# Nanobody design against an Acinetobacter carboxypeptidase regulatory-like domain-containing protein

Target sequence, possibly a single domain: MPLKLIRNLPPKGKQIITTMNQNQGFGMVKGTTKQKGNTYSSVPVCIFRRDNRLLLWETTSKEDGSYFFRNLAVGLECFVIAFDPNKHFNALIQDRVIVK

Starting nanobody (VHH): EVQLLESGGGEVQPGGSLRLSCAASGFTISNAITSWYRQAPGKQREWVSTIFILGMTYYAESVKGRFTISRDNAKNTLYLQMSSLRAEDTAVYYCAKLVLPEDSSTGRIVPSDYWGQGTLVTVKP

Computed backbone of the complex, before any changes:
């Protein structure tokens, strides 16, 4: 059976597929959560837009301590907070993180 | 002004259930990181559960599978549903709002929390 190519182009005068908010794009921020140089898994991590303190996303670091924030506008200046759930949610801030 | 008002505590039999409420004012609960803590007589205050802004939830190991944190955004209220209660769950329960730093330039901070007055849960022996 031949493949049928279906194209879902937006109608003229609408910008459905090209409309993104100012924080969305194809950039990402990644990192790792560690405690005294060792992998520290399952750590809550939040990323905020630096200029207005708007929360952009929240995640939990993986078994290897890695975390990702994807679909962010390239060039946004952010700060990232990692919370230690075993220390009453004491936090570490990484400031001036640029989405790449 | 940030205010947190806990209610719903009381006496309960082992294995019983209670739902605690925390009415928040002075901030929008769906835009905050909020937690439950408890303090048994003669012990340090201990963390119980936290709900993050987009709804991720975290629990102390001692309450996992028995307690559920939730919120009702229309009522601006945080909840703790407690089930399978044990004598060791006897404590004053507090809700708290985590305060994010005003200045993000520091590399490390201990976030401040706003606290309520507490509500007593007593699980009979």
């Amino acid at each position: 059976m031949p493949l049928k190519l279906i194209r879902n182009l937006p109608p003229k005068g609408k910008q459905i597929i090209t409309t993104m908010n100012q924080n969305q794009g194809f950039g990402m921020v990644k990192g790792t959560t560690k405690q005294k140089g060792n992998t520290y898994s399952s750590v809550p991590v939040c990323i905020f837009r630096r200029d207005n303190r708007l929360l952009l996303w929240e995640t939990t670091s993986k078994e290897d301590g890695s975390y990702f924030f994807r679909n962010l506008a390239v060039g946004l200046e952010c700060f990232v907070i990692a919370f230690d759930p075993n220390k009453h949610f004491n936090a570490l801030i990484q400031d001036r993180v640029i989405v790449k | 002004e940030v205010q947190l008002l806990e209610s719903g505590g009381g006496e309960v039999q082992p294995g019983g259930s209670l739902r605690l409420s925390c009415a928040a004012s002075g901030f929008t609960i769906s835009n905050a990181i909020t937690s439950w803590y408890r303090q048994a007589p003669g012990k340090q205050r201990e963390w119980v559960s936290t709900i993050f802004i987009l709804g991720m939830t975290y629990y102390a190991e001692s309450v996992k599978g028995r307690f559920t944190i939730s919120r009702d955004n229309a009522k601006n209220t945080l909840y703790l549903q407690m089930s399978s209660l044990r004598a060791e769950d006897t404590a004053v329960y507090y809700c708290a709002k985590l305060v994010l730093p005003e200045d993000s330039s520091t590399g490390r901070i201990v976030p401040s929390d706003y606290w309520g007055q507490g509500t007593l849960v007593t699980v009979k022996p």

Numbering runs sequentially along each chain, not by an antibody scheme. The site lies mostly on the target's strands. The binder's CDR2 gathers backbone hydrogen bonds around target E58, its framework meets target F89, and its CDR3 crosses target F48, F79 and I93. Every judgment of binding comes from a modelled interface, so structures and outcomes are computed, not measured.

Each step applies its substitutions to the incumbent, the best design so far, and they carry forward only if it ranks better.

## The CDR loops and the target's strands

Step 1, Y58I in CDR2 with S104D and I109Y in CDR3, ranks worse. Isoleucine cannot keep Y58's hydrogen bond to target T60, and D104 puts an acid where serine bonds to target D95. Both are plausible costs, although the variant has no reliable pose.

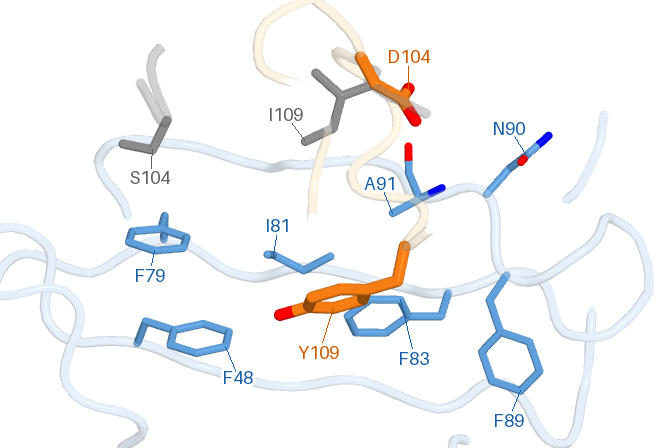
I109Y and S104D overlaid on the earlier pose near target F79, F89 and A91, with old side chains gray, new ones orange and target residues blue. Here and below, any dashes link polar atoms that lie close in one sampled model; the text goes by what most predictions agree on, which may be fewer bonds.

Step 2 combines I33M in CDR1 with L100V and E102G in CDR3 and is predicted to bind worse. In the incumbent, I33 rests on target F83 and L100 on target F48. The shorter valine may not reach its ring, but the new placement is uncertain.

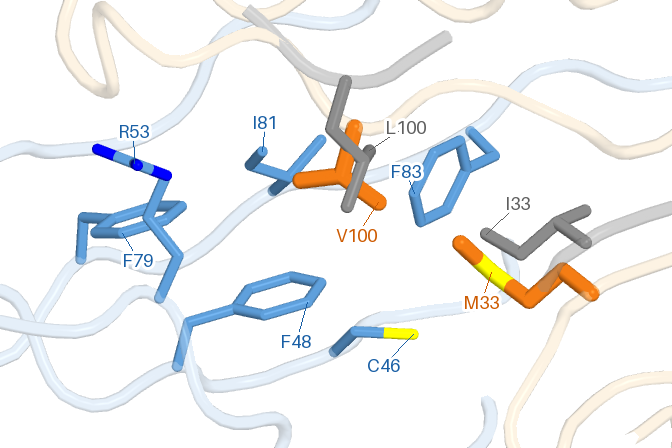
L100V and I33M with target F48, R53 and F83.

In step 3, F52R and L54Y in CDR2, plus E102L, give what is expected to be a weaker binder. F52 sits among target P44, C46, F83 and F89, a nonpolar setting that probably suits a charge poorly. No dependable structure confirms this.

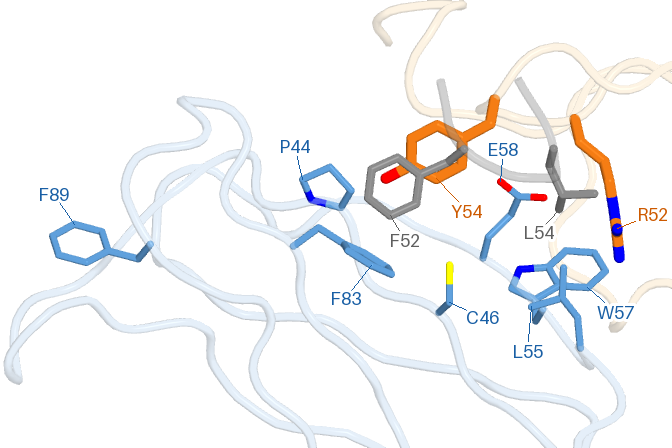
L54Y and F52R with target C46, W57, E58 and F83.

Together, L54D, L98Y and P101E are predicted to be harmful in step 4. L54 lies against target L55, W57 and E58, where aspartate could face repulsion. CDR3's L98 and P101 touch target F83 and I93 respectively; their replacements cannot be confidently placed.

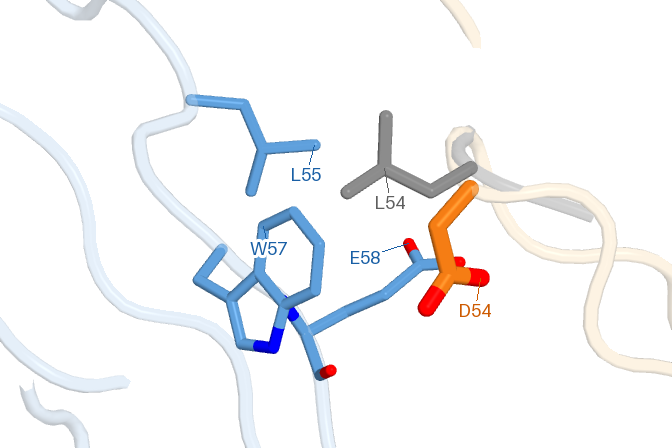
L54D overlaid on the earlier pose beside target L55, W57 and E58.

## CDR2 around target P44 and E58

Step 5 introduces Y58H, S104G and V110T, ranks better and becomes the incumbent. H58 keeps the contact with target P44 and the bond to T60, and adds packing against target T60 and F89. Binder M56 also reaches target P44. In CDR3, G104 gives up serine's hold on target F79 and D95, while T110 has no stable partner. The added contacts are in CDR2, but no substitution is isolated.

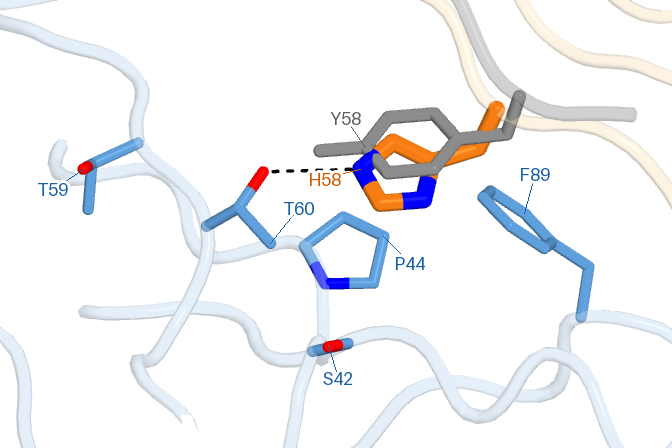
Y58H with target P44, T60 and F89.

With L54A, G55N and G104S, step 6 ranks far worse. Alanine removes most of the side chain covering target L55 and W57, and asparagine may distort the glycine backbone that bonds to target E58. Both are inferences, since the pose is unresolved.

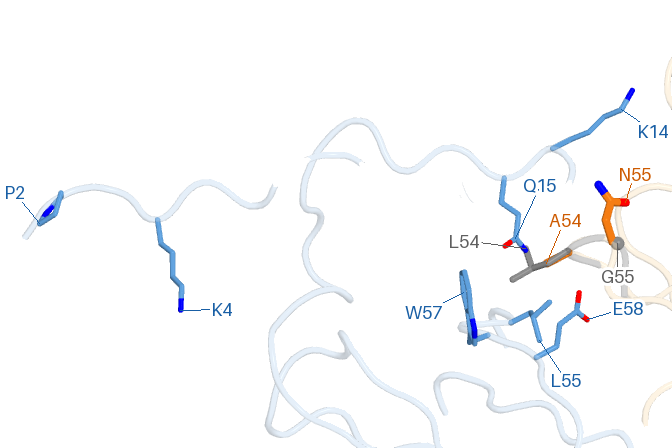
L54A and G55N with target L55, W57 and E58.

Step 7 makes F52L, H58Y and P101E and is predicted to bind far better, so all three carry forward. The pose shifts. The smaller L52 leaves phenylalanine's partners for target E58, Y58 holds target P44, T60 and F89, and E101 only grazes target R53 instead of resting on I93. Binder I33, I53 and L100 gain packing on target F83, F48 and F79 respectively, although M56 loses contacts. Better seating on those rings may explain the gain. P101E also appears in step 4, a reminder that a group's outcome does not judge each member.

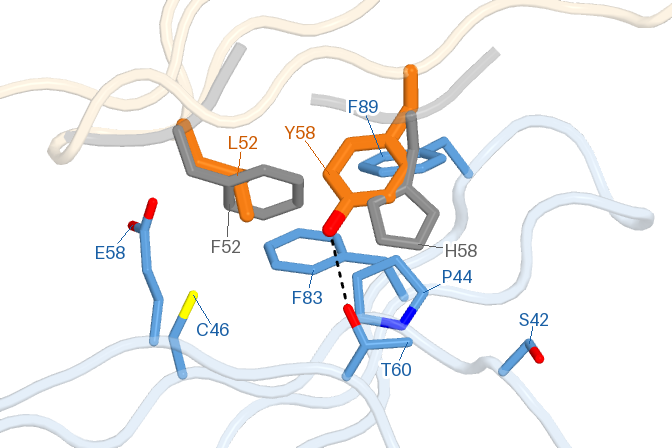
F52L and H58Y with target P44, E58, T60 and F89.

## The aromatic face and its flanks

Step 8 tries M56S, L100P and G107N, and the result is expected to be a much weaker binder. L100 covers target F48, F79 and I81, and G107's backbone bonds to target R50 and R96. Asparagine may not fit glycine's conformation, but without a trustworthy pose the cause stays open.

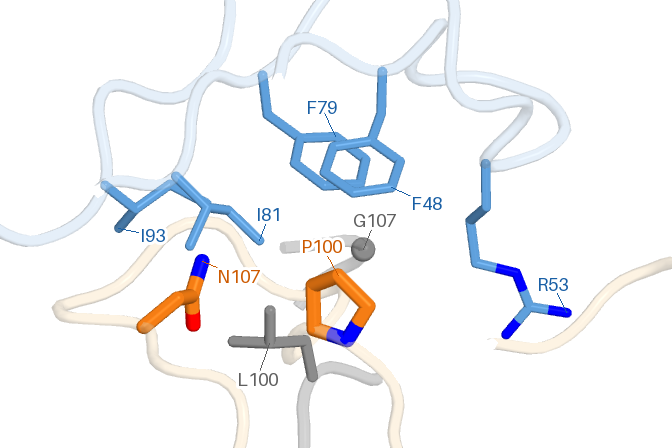
L100P and G107N with target F48, R53, F79 and I81.

T50W, L54Y and M56S, all in CDR2, rank far worse in step 9. W50 meets target P44 and F83 instead of F89, Y54 keeps leucine's contacts, and S56 swaps packing on target E58 for a hydrogen bond. Despite gains elsewhere, framework W47 loses target H88 and F89, and binder I53 loses target F48. The added bulk may unseat the binder.

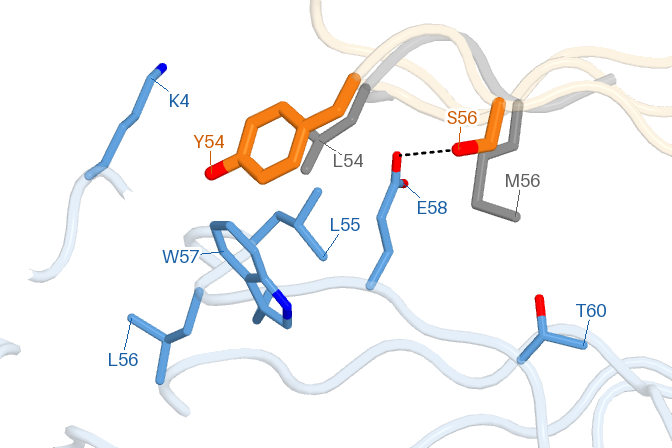
L54Y and M56S with target L55, W57 and E58.

Step 10 alters CDR3 with G104E, R108P and P111V and is predicted to be very harmful. Removing R108's charge from near target R96 looks favorable, but P111 rests on target A91 and I93, and relocating a proline may reshape the loop. The model finds no convincing placement.

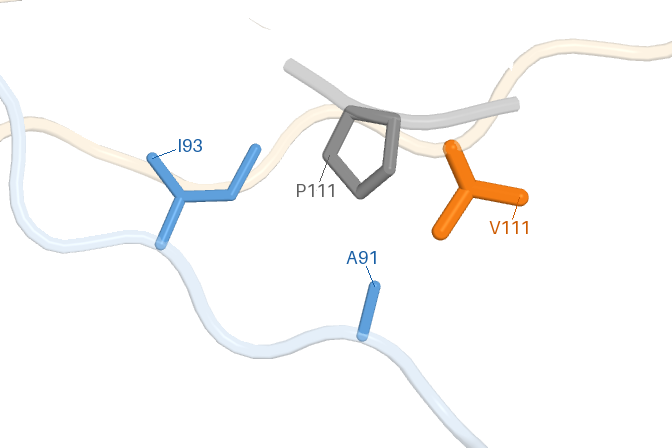
P111V overlaid on the earlier pose beside target A91 and I93.

For step 11, with Y58T, R108K and I109W, the prediction is far worse binding. Threonine is probably too short to span target P44, T60 and F89, and tryptophan may crowd I109's place among target R50, F79 and D95. The new contacts remain unknown.

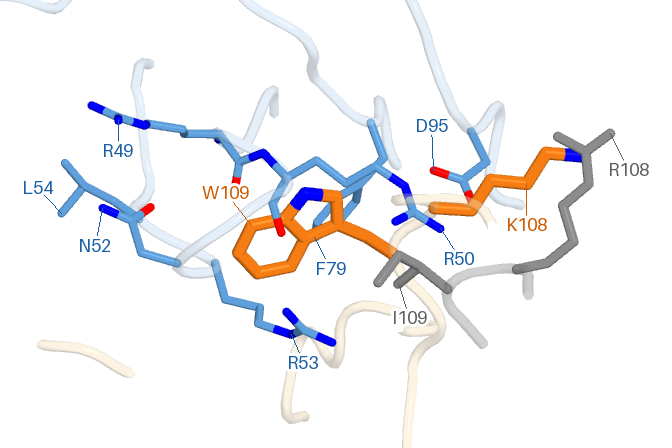
I109W and R108K overlaid on the earlier pose near target R50, F79 and D95.

Step 12, comprising M56T, L100F and T110V, ranks far worse. F100 keeps leucine's contacts and adds target I93, while T56 trades packing on target E58 for a hydrogen bond. However, L54 loses target W57 and its bond to E58, and binder Y58 loses its bond to target T60. Loosening CDR2 seems to outweigh the extra CDR3 packing.

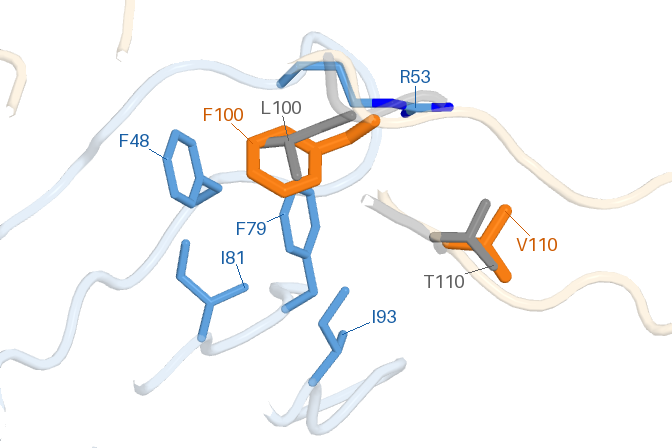
L100F and T110V with target F48, F79, I81 and I93.

L52Y, L100F and T110I are expected to make a far weaker binder in step 13. Rings replace the leucines against target E58 and the target's F48, F79 and I81 patch. Crowding is possible, though the complex cannot be modelled confidently.

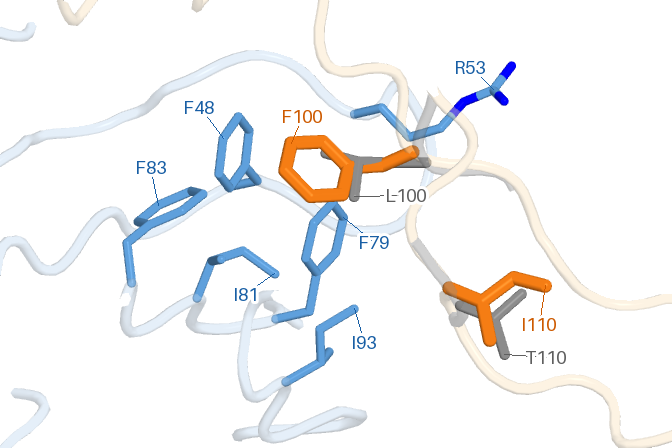
L100F and T110I with target F48, F79, I81 and I93.

Step 14 brings L54H, L100E and E101W and is predicted to bind much worse. Polar side chains replace the leucines that cover target W57 and F48. No pose is reliable, but burying glutamate against aromatic rings would probably be costly.

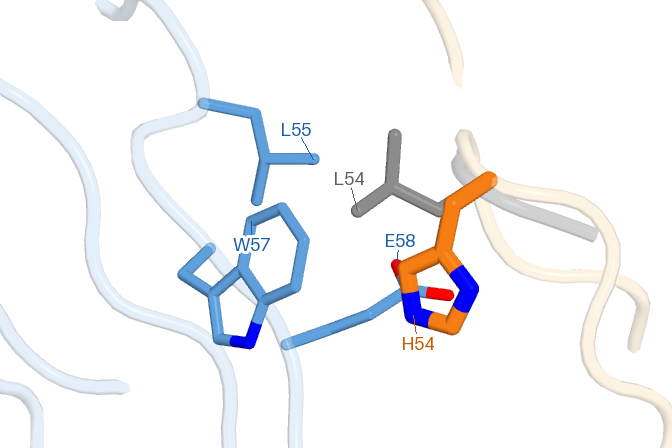
L54H overlaid on the earlier pose beside target L55, W57 and E58.

In step 15, the CDR3 set G107E, I109Q and T110W ranks far worse. G107 and I109 both engage target R50, whereas T110 merely brushes target I93. Lost flexibility and nonpolar packing may explain why the variant has no settled pose.

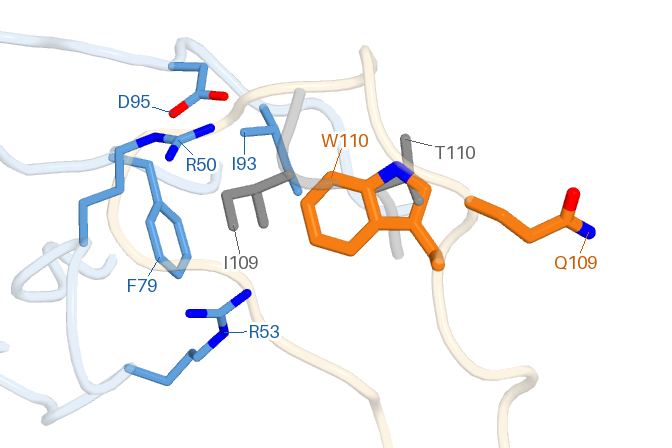
I109Q and T110W overlaid on the earlier pose near target R50, F79, I93 and D95.

Step 16's T50E, L52K and L100V are jointly predicted to be very harmful. Lysine might pair with target E58, but glutamate puts a charge beside target F89 and valine offers less reach toward target F48. The structure is too uncertain to separate these effects.

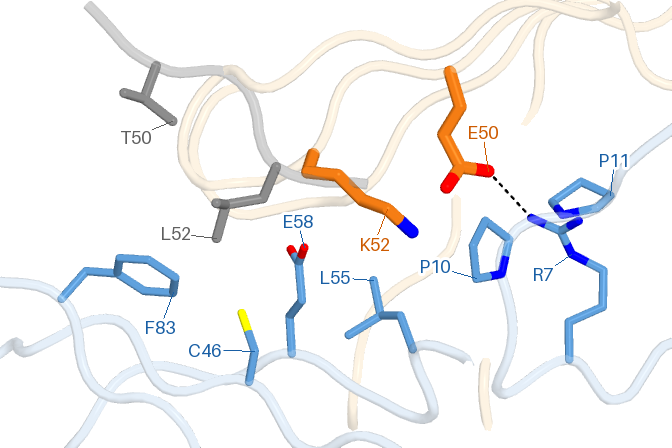
L52K and T50E with target C46, E58 and F83.

## CDR3 along target F48, F79 and A91

Step 17 applies L100P, P111I and D113Y and is predicted to bind better, becoming the incumbent. P100 still covers target F48, F79 and I81, but the backbone bond to target R53 goes. I111 retains target A91, and Y113 skims target F89 and N90. Elsewhere, W47 gains target P85, and M56 regains target T59 and its backbone bond to E58, while contacts from binder I53, L98 and E102 are lost. This mixed exchange does not clearly explain the gain. It does show that L100P, also part of step 8, can be accommodated.

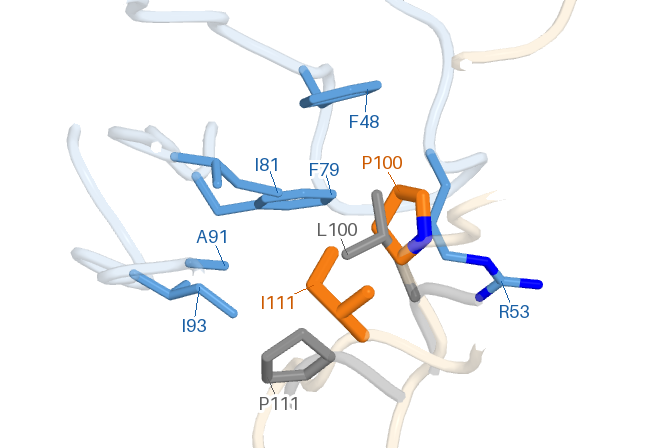
L100P and P111I with target F48, F79, I81 and A91.

Step 18, with M56S, P100L and T110I, ranks worse. L100 covers the same patch plus target R53, and binder L98 and I111 gain packing. S56 bonds to target E58 but gives up methionine's packing there and on T59. Binder G55, W47 and I109 each lose a contact too. A weakened CDR2 hold is again a possible cause.

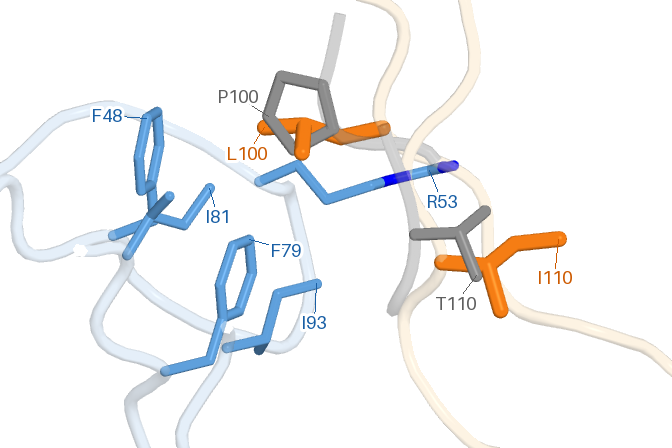
P100L and T110I with target F48, R53, F79 and I93.

## The whole interface

The best design comes from step 17 and ranks far better than the start, with a confidently predicted interface. It carries F52L, L100P, P101E, S104G, V110T, P111I and D113Y.

Final sequence: EVQLLESGGGEVQPGGSLRLSCAASGFTISNAITSWYRQAPGKQREWVSTILILGMTYYAESVKGRFTISRDNAKNTLYLQMSSLRAEDTAVYYCAKLVPEEDGSTGRITISYYWGQGTLVTVKP

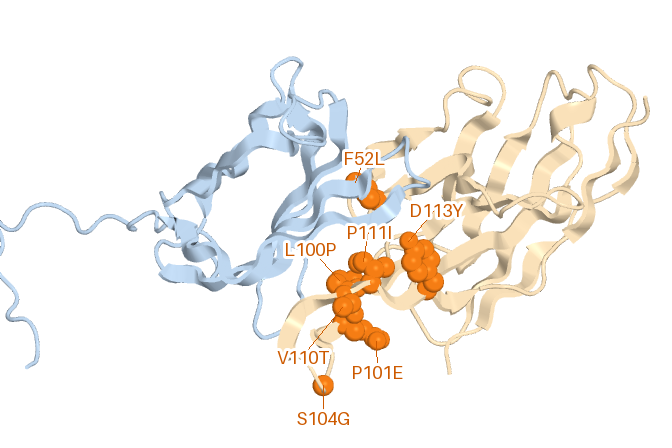
The final complex, with the target pale blue, the binder pale orange and side chains that differ from the start as orange spheres.

The predictions favor a CDR2 whose backbone at positions 53 to 56 bonds to target E58, with L54 covering target L55 and W57, glycine at 55 and methionine at 56. The best models have leucine at 52 and, at binder position 58, a ring that can hydrogen-bond to target T60. Binder I33 covers target F83, while W47 and a small T50 meet target F89.

In CDR3, they favor proline or leucine at 100 against target F48, F79 and I81, glycine at 107, isoleucine at 109 and a nonpolar residue at 111 against target A91. Binder E102 adds a salt bridge to target R50.

They disfavor combinations that put charges on the aromatic face, add bulk at binder positions 50 or 109, or gain CDR3 packing at the expense of CDR2. Because the substitutions come in groups, each single-position preference remains an inference.